# Shaping a minibinder for a phage ABA sandwich domain

The target is a phage ABA sandwich domain-containing protein from the Patescibacteria group.

Target sequence: MIISQSKIDYALTLVRPAAEEILQAVGMTWGPQWVEGVVSVPGLNDFYFHLGRRCDEWDPEWGEKKDFREIAKCKLRLAKRLRMNTSTAVALFSWLLEEGDYLYPGGIYRDGIACAASGAKGRVDESLSEIVVSAIIMVAQLEADARKEHKQMLI

Starting binder, 80 residues: MTEKQERILKALVLIAKKGNKDLAFLFLKLTLQVLLDSDDDTPEEKEENKEIAKIIIEKVAEANPDNKEEIKKEFEKMVS

Predicted structure:
Amino acid sequence: MIISQSKIDYALTLVRPAAEEILQAVGMTWGPQWVEGVVSVPGLNDFYFHLGRRCDEWDPEWGEKKDFREIAKCKLRLAKRLRMNTSTAVALFSWLLEEGDYLYPGGIYRDGIACAASGAKGRVDESLSEIVVSAIIMVAQLEADARKEHKQMLI
Amino acid sequence: MTEKQERILKALVLIAKKGNKDLAFLFLKLTLQVLLDSDDDTPEEKEENKEIAKIIIEKVAEANPDNKEEIKKEFEKMVS
């Protein structure tokens, strides 16, 4: 496969510095601002990641720690099931929603790849997931181009 | 512009020059969402952030001249 776990990791390495600078700009108190993410590519195990700095000592909301990884997995499940972005499913295809679906933006489905993020605002989560998917597609295209240069006509 | 905002702008310009069109658009979209969508901003801060956003859009468009008009068309709506 052109897309591998190492290619996904490389794609994240390319976008992480800019994405983390932007995330740090979002709030006034920056220690806890991060997103947990998950990527699903057919034929691979799910790839978990985070952007920003985790802060396990600070959970300001309602005195209870939110499990952003589990929330990202719920967004991913919806995006994969409906083969569309979670924001699109909620806004335009609500009759396809089922009990237990997580109804917030942040899950992306594009070209067979799904990605979801949770931890920032839903629109920011969604944009970060779009960036990750786009970077994975770009890295996959670079690999395909490199194989053509070495006359490898089959992937 | 703050030093942090200038570092972000430099990163966006580099992405626009070296990344594909799709990544450049997505990072610009994210930056403008973060800059313009703060609930805590005063009216004065919101107006200043709109002016900063206009500067960012212009600089990114200049860095990616093949897509300059598309960048302006897509993103200037966010600051009007």

The site is mostly helical. It offers a hydrophobic surface, including target Val15, Ala18, Ile22, Leu128 and Ile131, bordered by charged residues such as Glu21, Arg110 and Arg123. The binder meets it with its first two helices.

Nothing here is measured: every structure and every effect on binding is a model's prediction. Each mutant is made from, and compared with, the working design, the best so far. Replacements always refer to the binder.

## 1. Thr31Ala

Thr31, in helix 2, only grazes target Ile22. Replacing it with alanine is predicted to favor binding strongly, and this becomes the working design.

Alanine touches Ile22 just as lightly, but helix 1 shifts its contacts: Arg7 gains target Gln24 and Ala25, Lys10 gains target Glu21, and Ile8 loses target Ile22. Alanine is smaller and a better helix former than threonine, so it may let the helices settle more comfortably.

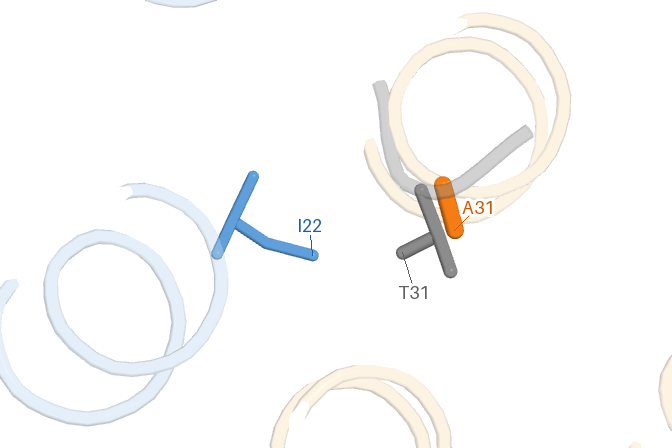
Thr31Ala beside target Ile22, with the old side chain in gray, the new one in orange and the target in blue. These views use one predicted model apiece and draw its polar contacts as dashes; the description keeps to bonds found in a majority of the models.

## 2. Leu14Trp/Phe27Tyr

Leu14, in helix 1, rests on target Pro17 and Ala18. Phe27, in helix 2, lies against target Val15, Ala18, Ala19 and Ile131. In the model, the pair of replacements seems to hurt binding badly and is dropped.

Trp14 finds no stable contact. Tyr27 stays in place and hydrogen-bonds to the backbone of target Val15. Losing the leucine's packing or burying a hydroxyl could each be costly.

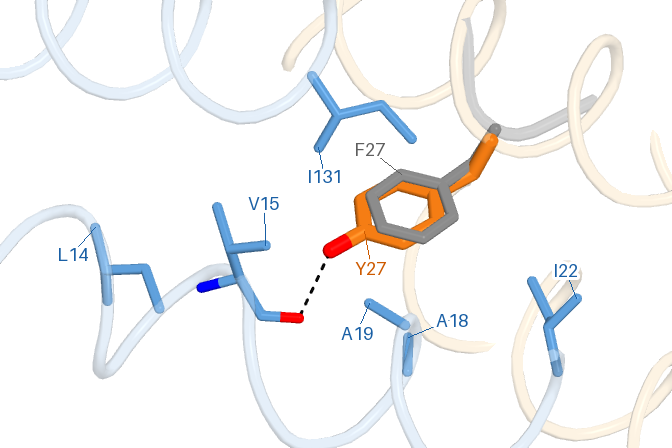
Phe27Tyr among target Val15, Ala18, Ala19, Ile22 and Ile131.

## 3. Ile8Leu/Asp22Glu

Ile8, in helix 1, brushes target Ile22 and Ala25, while Asp22, in helix 2, forms a salt bridge with target Arg110. Honestly, this mutant looks like an improvement in predicted binding, and both replacements are kept.

Leu8 packs against target Ala25. Glu22 keeps the salt bridge and also packs against and hydrogen-bonds to target Ser134, plausibly thanks to its longer reach. Either replacement could supply the gain.

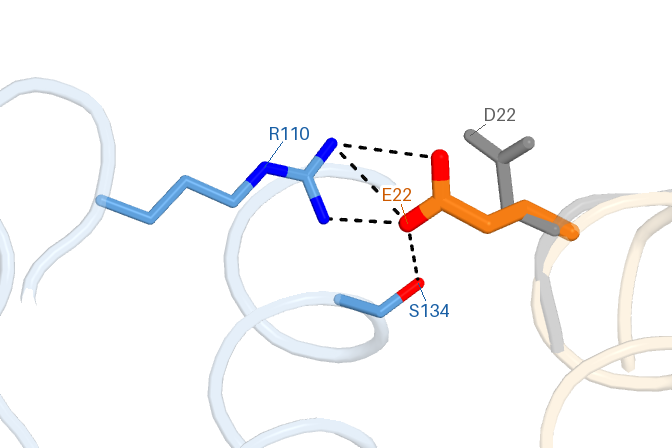
Asp22Glu with target Arg110 and Ser134.

## 4. Lys4Tyr/Asn20Met/Phe27Tyr

Lys4, in helix 1, leans on target Ala25, loop residue Asn20 on target Met138, and Phe27 on the hydrophobic patch around target Ile22. Computationally, this mutant binds far less favorably than the working design.

The model cannot place it with confidence, so there are no contacts to interpret. Tyr27 has now appeared in two large setbacks, which makes it a suspect, though never a lone one.

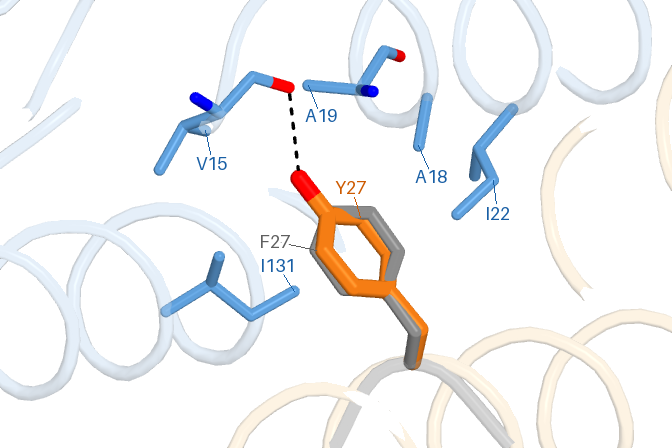
Phe27Tyr with target Val15, Ala18, Ala19, Ile22 and Ile131.

## 5. Lys4Ile/Leu26Ser/Leu30Gly

Lys4 touches target Ala25. In helix 2, Leu26 covers target Glu130 and Ile131, and Leu30 nestles among target Ile22, Val124, Ser127 and Leu128. Of the two designs, the better predicted binder is the working design, by a wide margin.

Again no reliable pose emerges. Removing two leucines probably strips away central packing, and glycine may also weaken the helix.

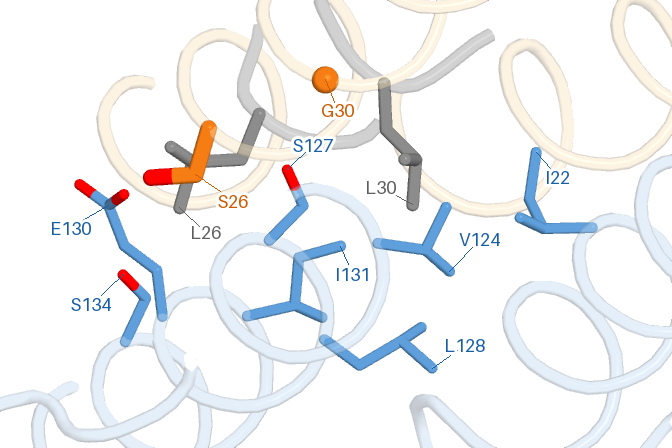
Leu30Gly and Leu26Ser with target Ile22, Val124, Ser127, Leu128, Glu130 and Ile131.

## 6. Arg7His

Arg7, in helix 1, forms a salt bridge with target Glu21 and lies across target Gln24 and Ala25. Histidine here has a neutral influence on predicted binding, so the working design stays.

His7 hydrogen-bonds to target Glu21 and packs against Gln24 and Met28. It looks like an even trade, suggesting that the salt bridge is dispensable.

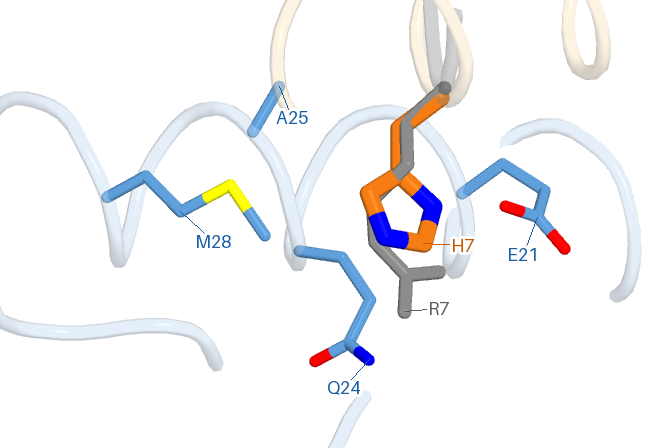
Arg7His with target Glu21, Gln24, Ala25 and Met28.

## 7. Asn67Tyr

Asn67 sits in a loop with no lasting target contact. Tyrosine seems not to matter for modelled binding and is not kept. It makes no stable contact either, as expected so far from the site.

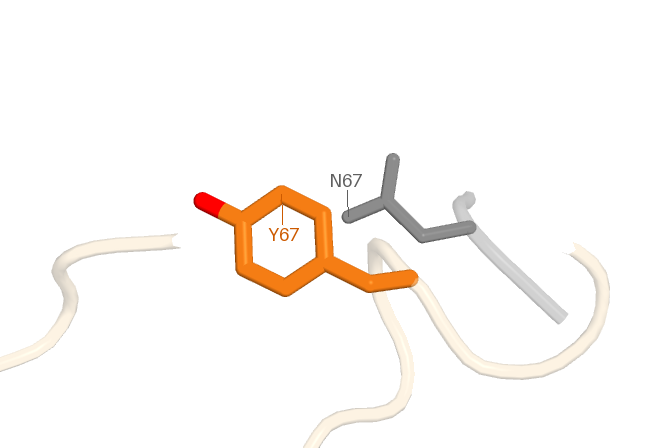
Asn67Tyr, with no target residue near enough to draw.

## 8. Asp39Glu

Asp39, in the loop after helix 2, has no regular partner on the target. In the predictions, this mutant looks like a wash, and aspartate stays. Glutamate preserves the charge, and its extra length secures no contact.

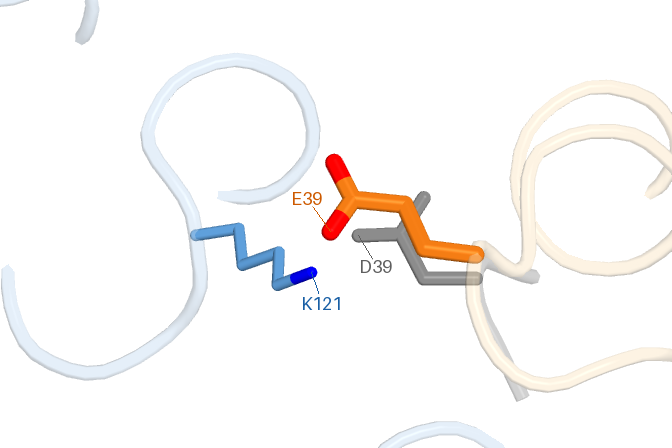
Asp39Glu near target Lys121.

## 9. Leu23Val/Phe27Ile/Asp40His

Leu23, in helix 2, spans target Val15, Ile131, Ser134, Ala135 and Met138. Phe27 fills the neighboring patch, and loop residue Asp40 has no steady contact. The computed binding compares unfavorably with the working design's.

Val23 retains only target Ser134 and Ala135, and Ile27 loses target Val15 and Ala19. His40 picks up target Thr29 and Trp30, but that apparently cannot offset the smaller side chains at the center.

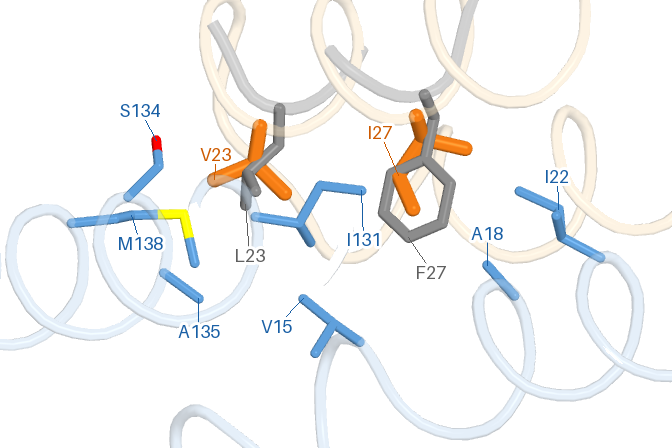
Phe27Ile and Leu23Val with target Val15, Ala18, Ile22, Ile131, Ser134, Ala135 and Met138.

## 10. Asn20Phe/Gln33Glu

Asn20 rests on target Met138, and Gln33, in helix 2, skims target Ser127. Between this mutant and the working design, the model prefers the working design.

Phe20 packs against target Met138 and Leu142, and Glu33 forms a salt bridge with target Arg123. Both look attractive, so the contacts do not explain the decline.

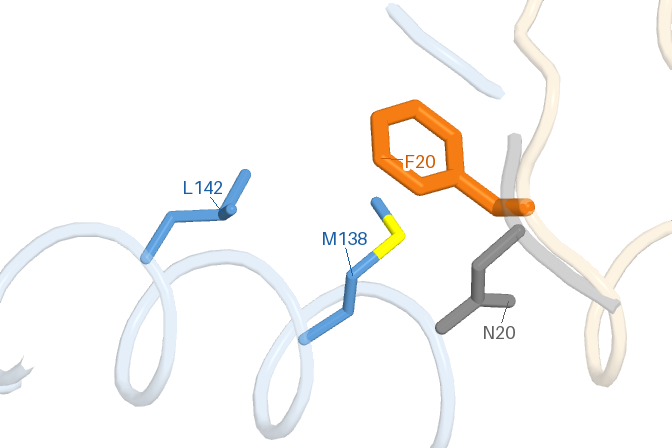
Asn20Phe with target Met138 and Leu142.

## 11. Lys4Phe/Leu14Ser/Ser38Thr

Lys4 touches target Ala25, Leu14 covers target Pro17 and Ala18, and loop residue Ser38 makes no steady contact. Together, the replacements are predicted to disfavor binding and are discarded.

Phe4 packs against target Gln24 and Ala25, and Thr38 stays unengaged. Ser14 loses the leucine's contacts, a plausible cause, although other helix 1 contacts shift too.

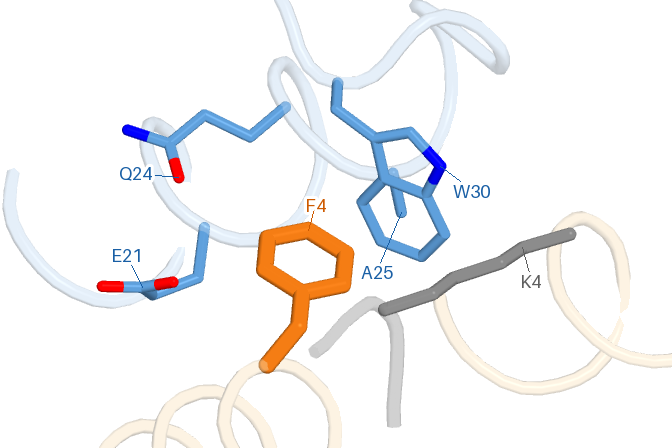
Lys4Phe with target Glu21, Gln24, Ala25 and Trp30, the old binder laid onto the new pose.

## 12. Arg7His/Leu14Ser

Arg7 pairs with target Glu21, and Leu14 packs against target Pro17 and Ala18. This combination seems to hurt predicted binding and is set aside.

His7 behaves as in mutant 6, while Ser14 hardly reaches the leucine's partners. Because Arg7His alone is neutral, the loss points to Leu14Ser. Serine is probably too short and polar to cover this spot.

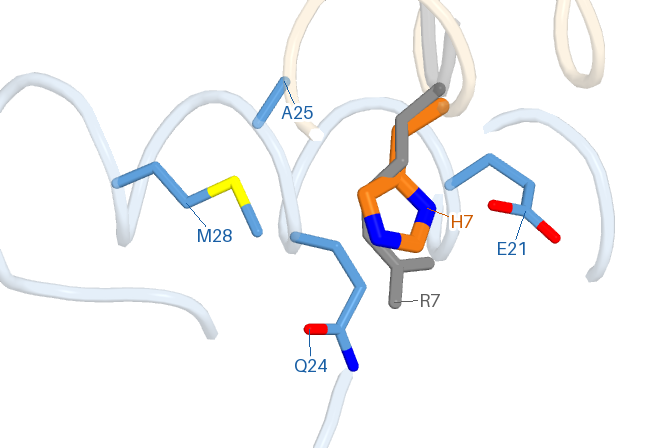
Arg7His with target Glu21, Gln24, Ala25 and Met28.

## 13. Gly19Met

Gly19, in the loop between helices 1 and 2, lightly touches target Met138. The mutant looks like a step backward in modelled binding, so glycine stays.

Met19 packs against target Val15, but the binder's Ile15 and Leu23 lose that same partner, and its Lys18 loses target Leu14. Methionine may crowd its neighbors, or the turn may need glycine's flexibility.

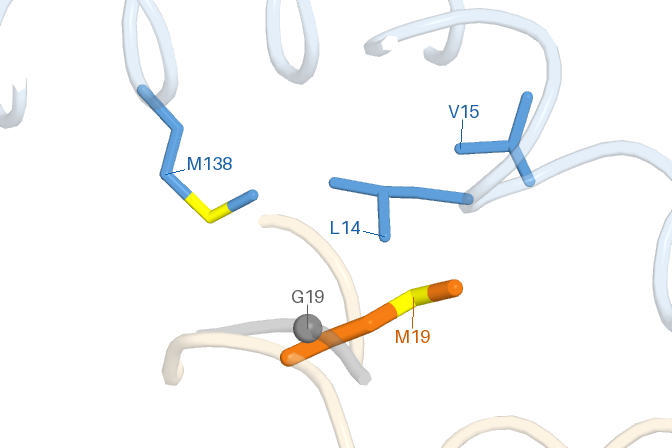
Gly19Met with target Leu14, Val15 and Met138.

## 14. Ala11Phe

Ala11, in helix 1, sits against target Ala18 and Ile22. Computationally, the binder carrying phenylalanine binds much less favorably and is not kept.

Phe11 holds only target Ala18. The binder's Glu3 loses target Met28, and its Arg7 loses target Gln24 and Ala25. Despite new contacts along helix 2, the ring seems to wedge helix 1 out of position.

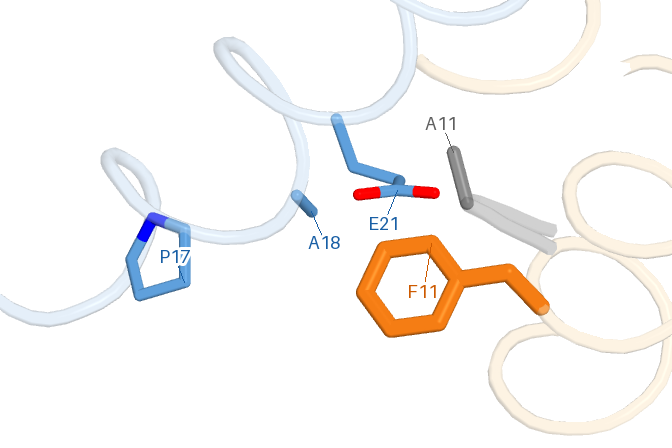
Ala11Phe with target Pro17, Ala18 and Glu21, the old binder laid onto the new pose.

## 15. Glu22Lys

Glu22 forms a salt bridge with target Arg110 and a hydrogen bond with target Ser134. Of the two designs, the working design is the better predicted binder.

Lys22 loses both interactions and puts a positive charge beside the arginine. Repulsion in place of attraction is the likely cost.

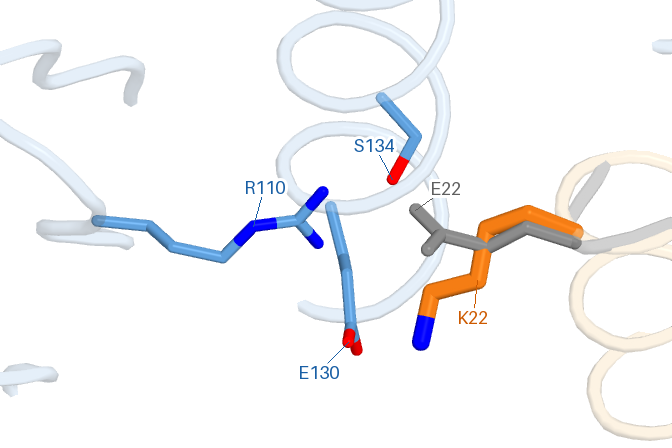
Glu22Lys with target Arg110, Glu130 and Ser134.

## 16. Arg7His/Leu12Ser/Ala24Thr

Arg7 pairs with target Glu21, while Leu12 in helix 1 and Ala24 in helix 2 have no stable target contact. These replacements are predicted to favor binding, and all three are carried forward.

His7 again meets target Glu21, Gln24 and Met28, and neither Ser12 nor Thr24 engages the target. Since Arg7His alone is neutral, the gain seems to need at least one of the other two. The contacts do not explain it, though a change within the binder's own fold is possible.

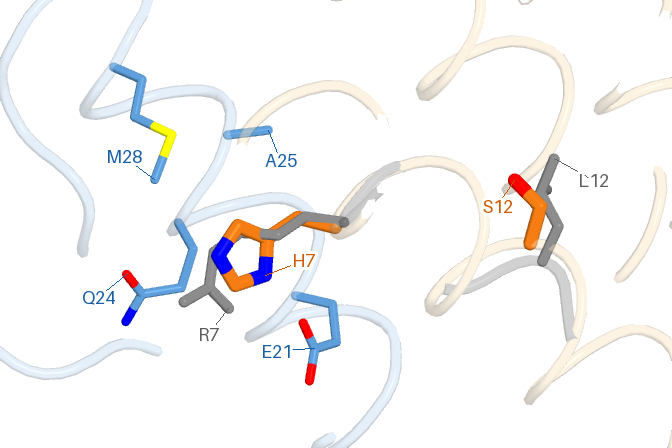
Arg7His and Leu12Ser, with target Glu21, Gln24, Ala25 and Met28.

## What this target wants

Mutant 16 is the best design overall, carrying Arg7His/Ile8Leu/Leu12Ser/Asp22Glu/Ala24Thr/Thr31Ala. It is predicted to bind far better than the starting binder, with a confidently modelled interface.

Final sequence: MTEKQEHLLKASVLIAKKGNKELTFLFLKLALQVLLDSDDDTPEEKEENKEIAKIIIEKVAEANPDNKEEIKKEFEKMVS

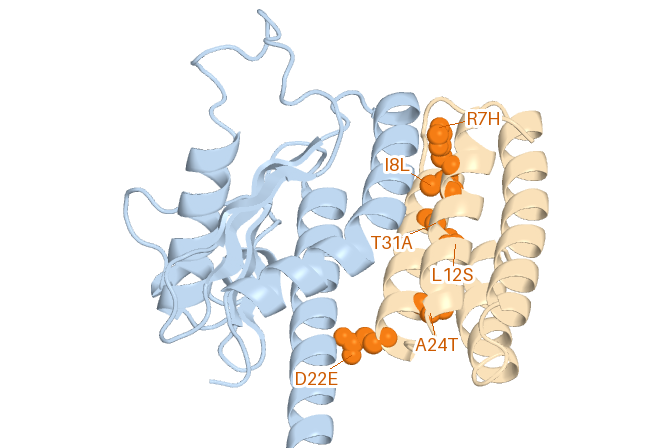
The final complex, with the target in pale blue, the binder in pale orange and the side chains that differ from the start as orange spheres.

The predictions favor large hydrophobic side chains along binder helix 2. Leu23, Leu26, Phe27 and Leu30 together cover the target surface around Val15, Ile22, Leu128 and Ile131. Mutants that shrink them or put tyrosine at 27 all fare worse, though always with other replacements present.

Close to target Ala18 and Ile22, the model prefers small residues: alanine over phenylalanine at binder position 11, and alanine over threonine at 31. Binder position 14 does best with leucine against target Pro17 and Ala18.

At the rim, the predictions favor an acid at binder position 22, facing target Arg110, and accept arginine or histidine at 7, facing target Glu21. They argue against a positive charge at 22, serine at 14, and added bulk at 11 or at the glycine in position 19.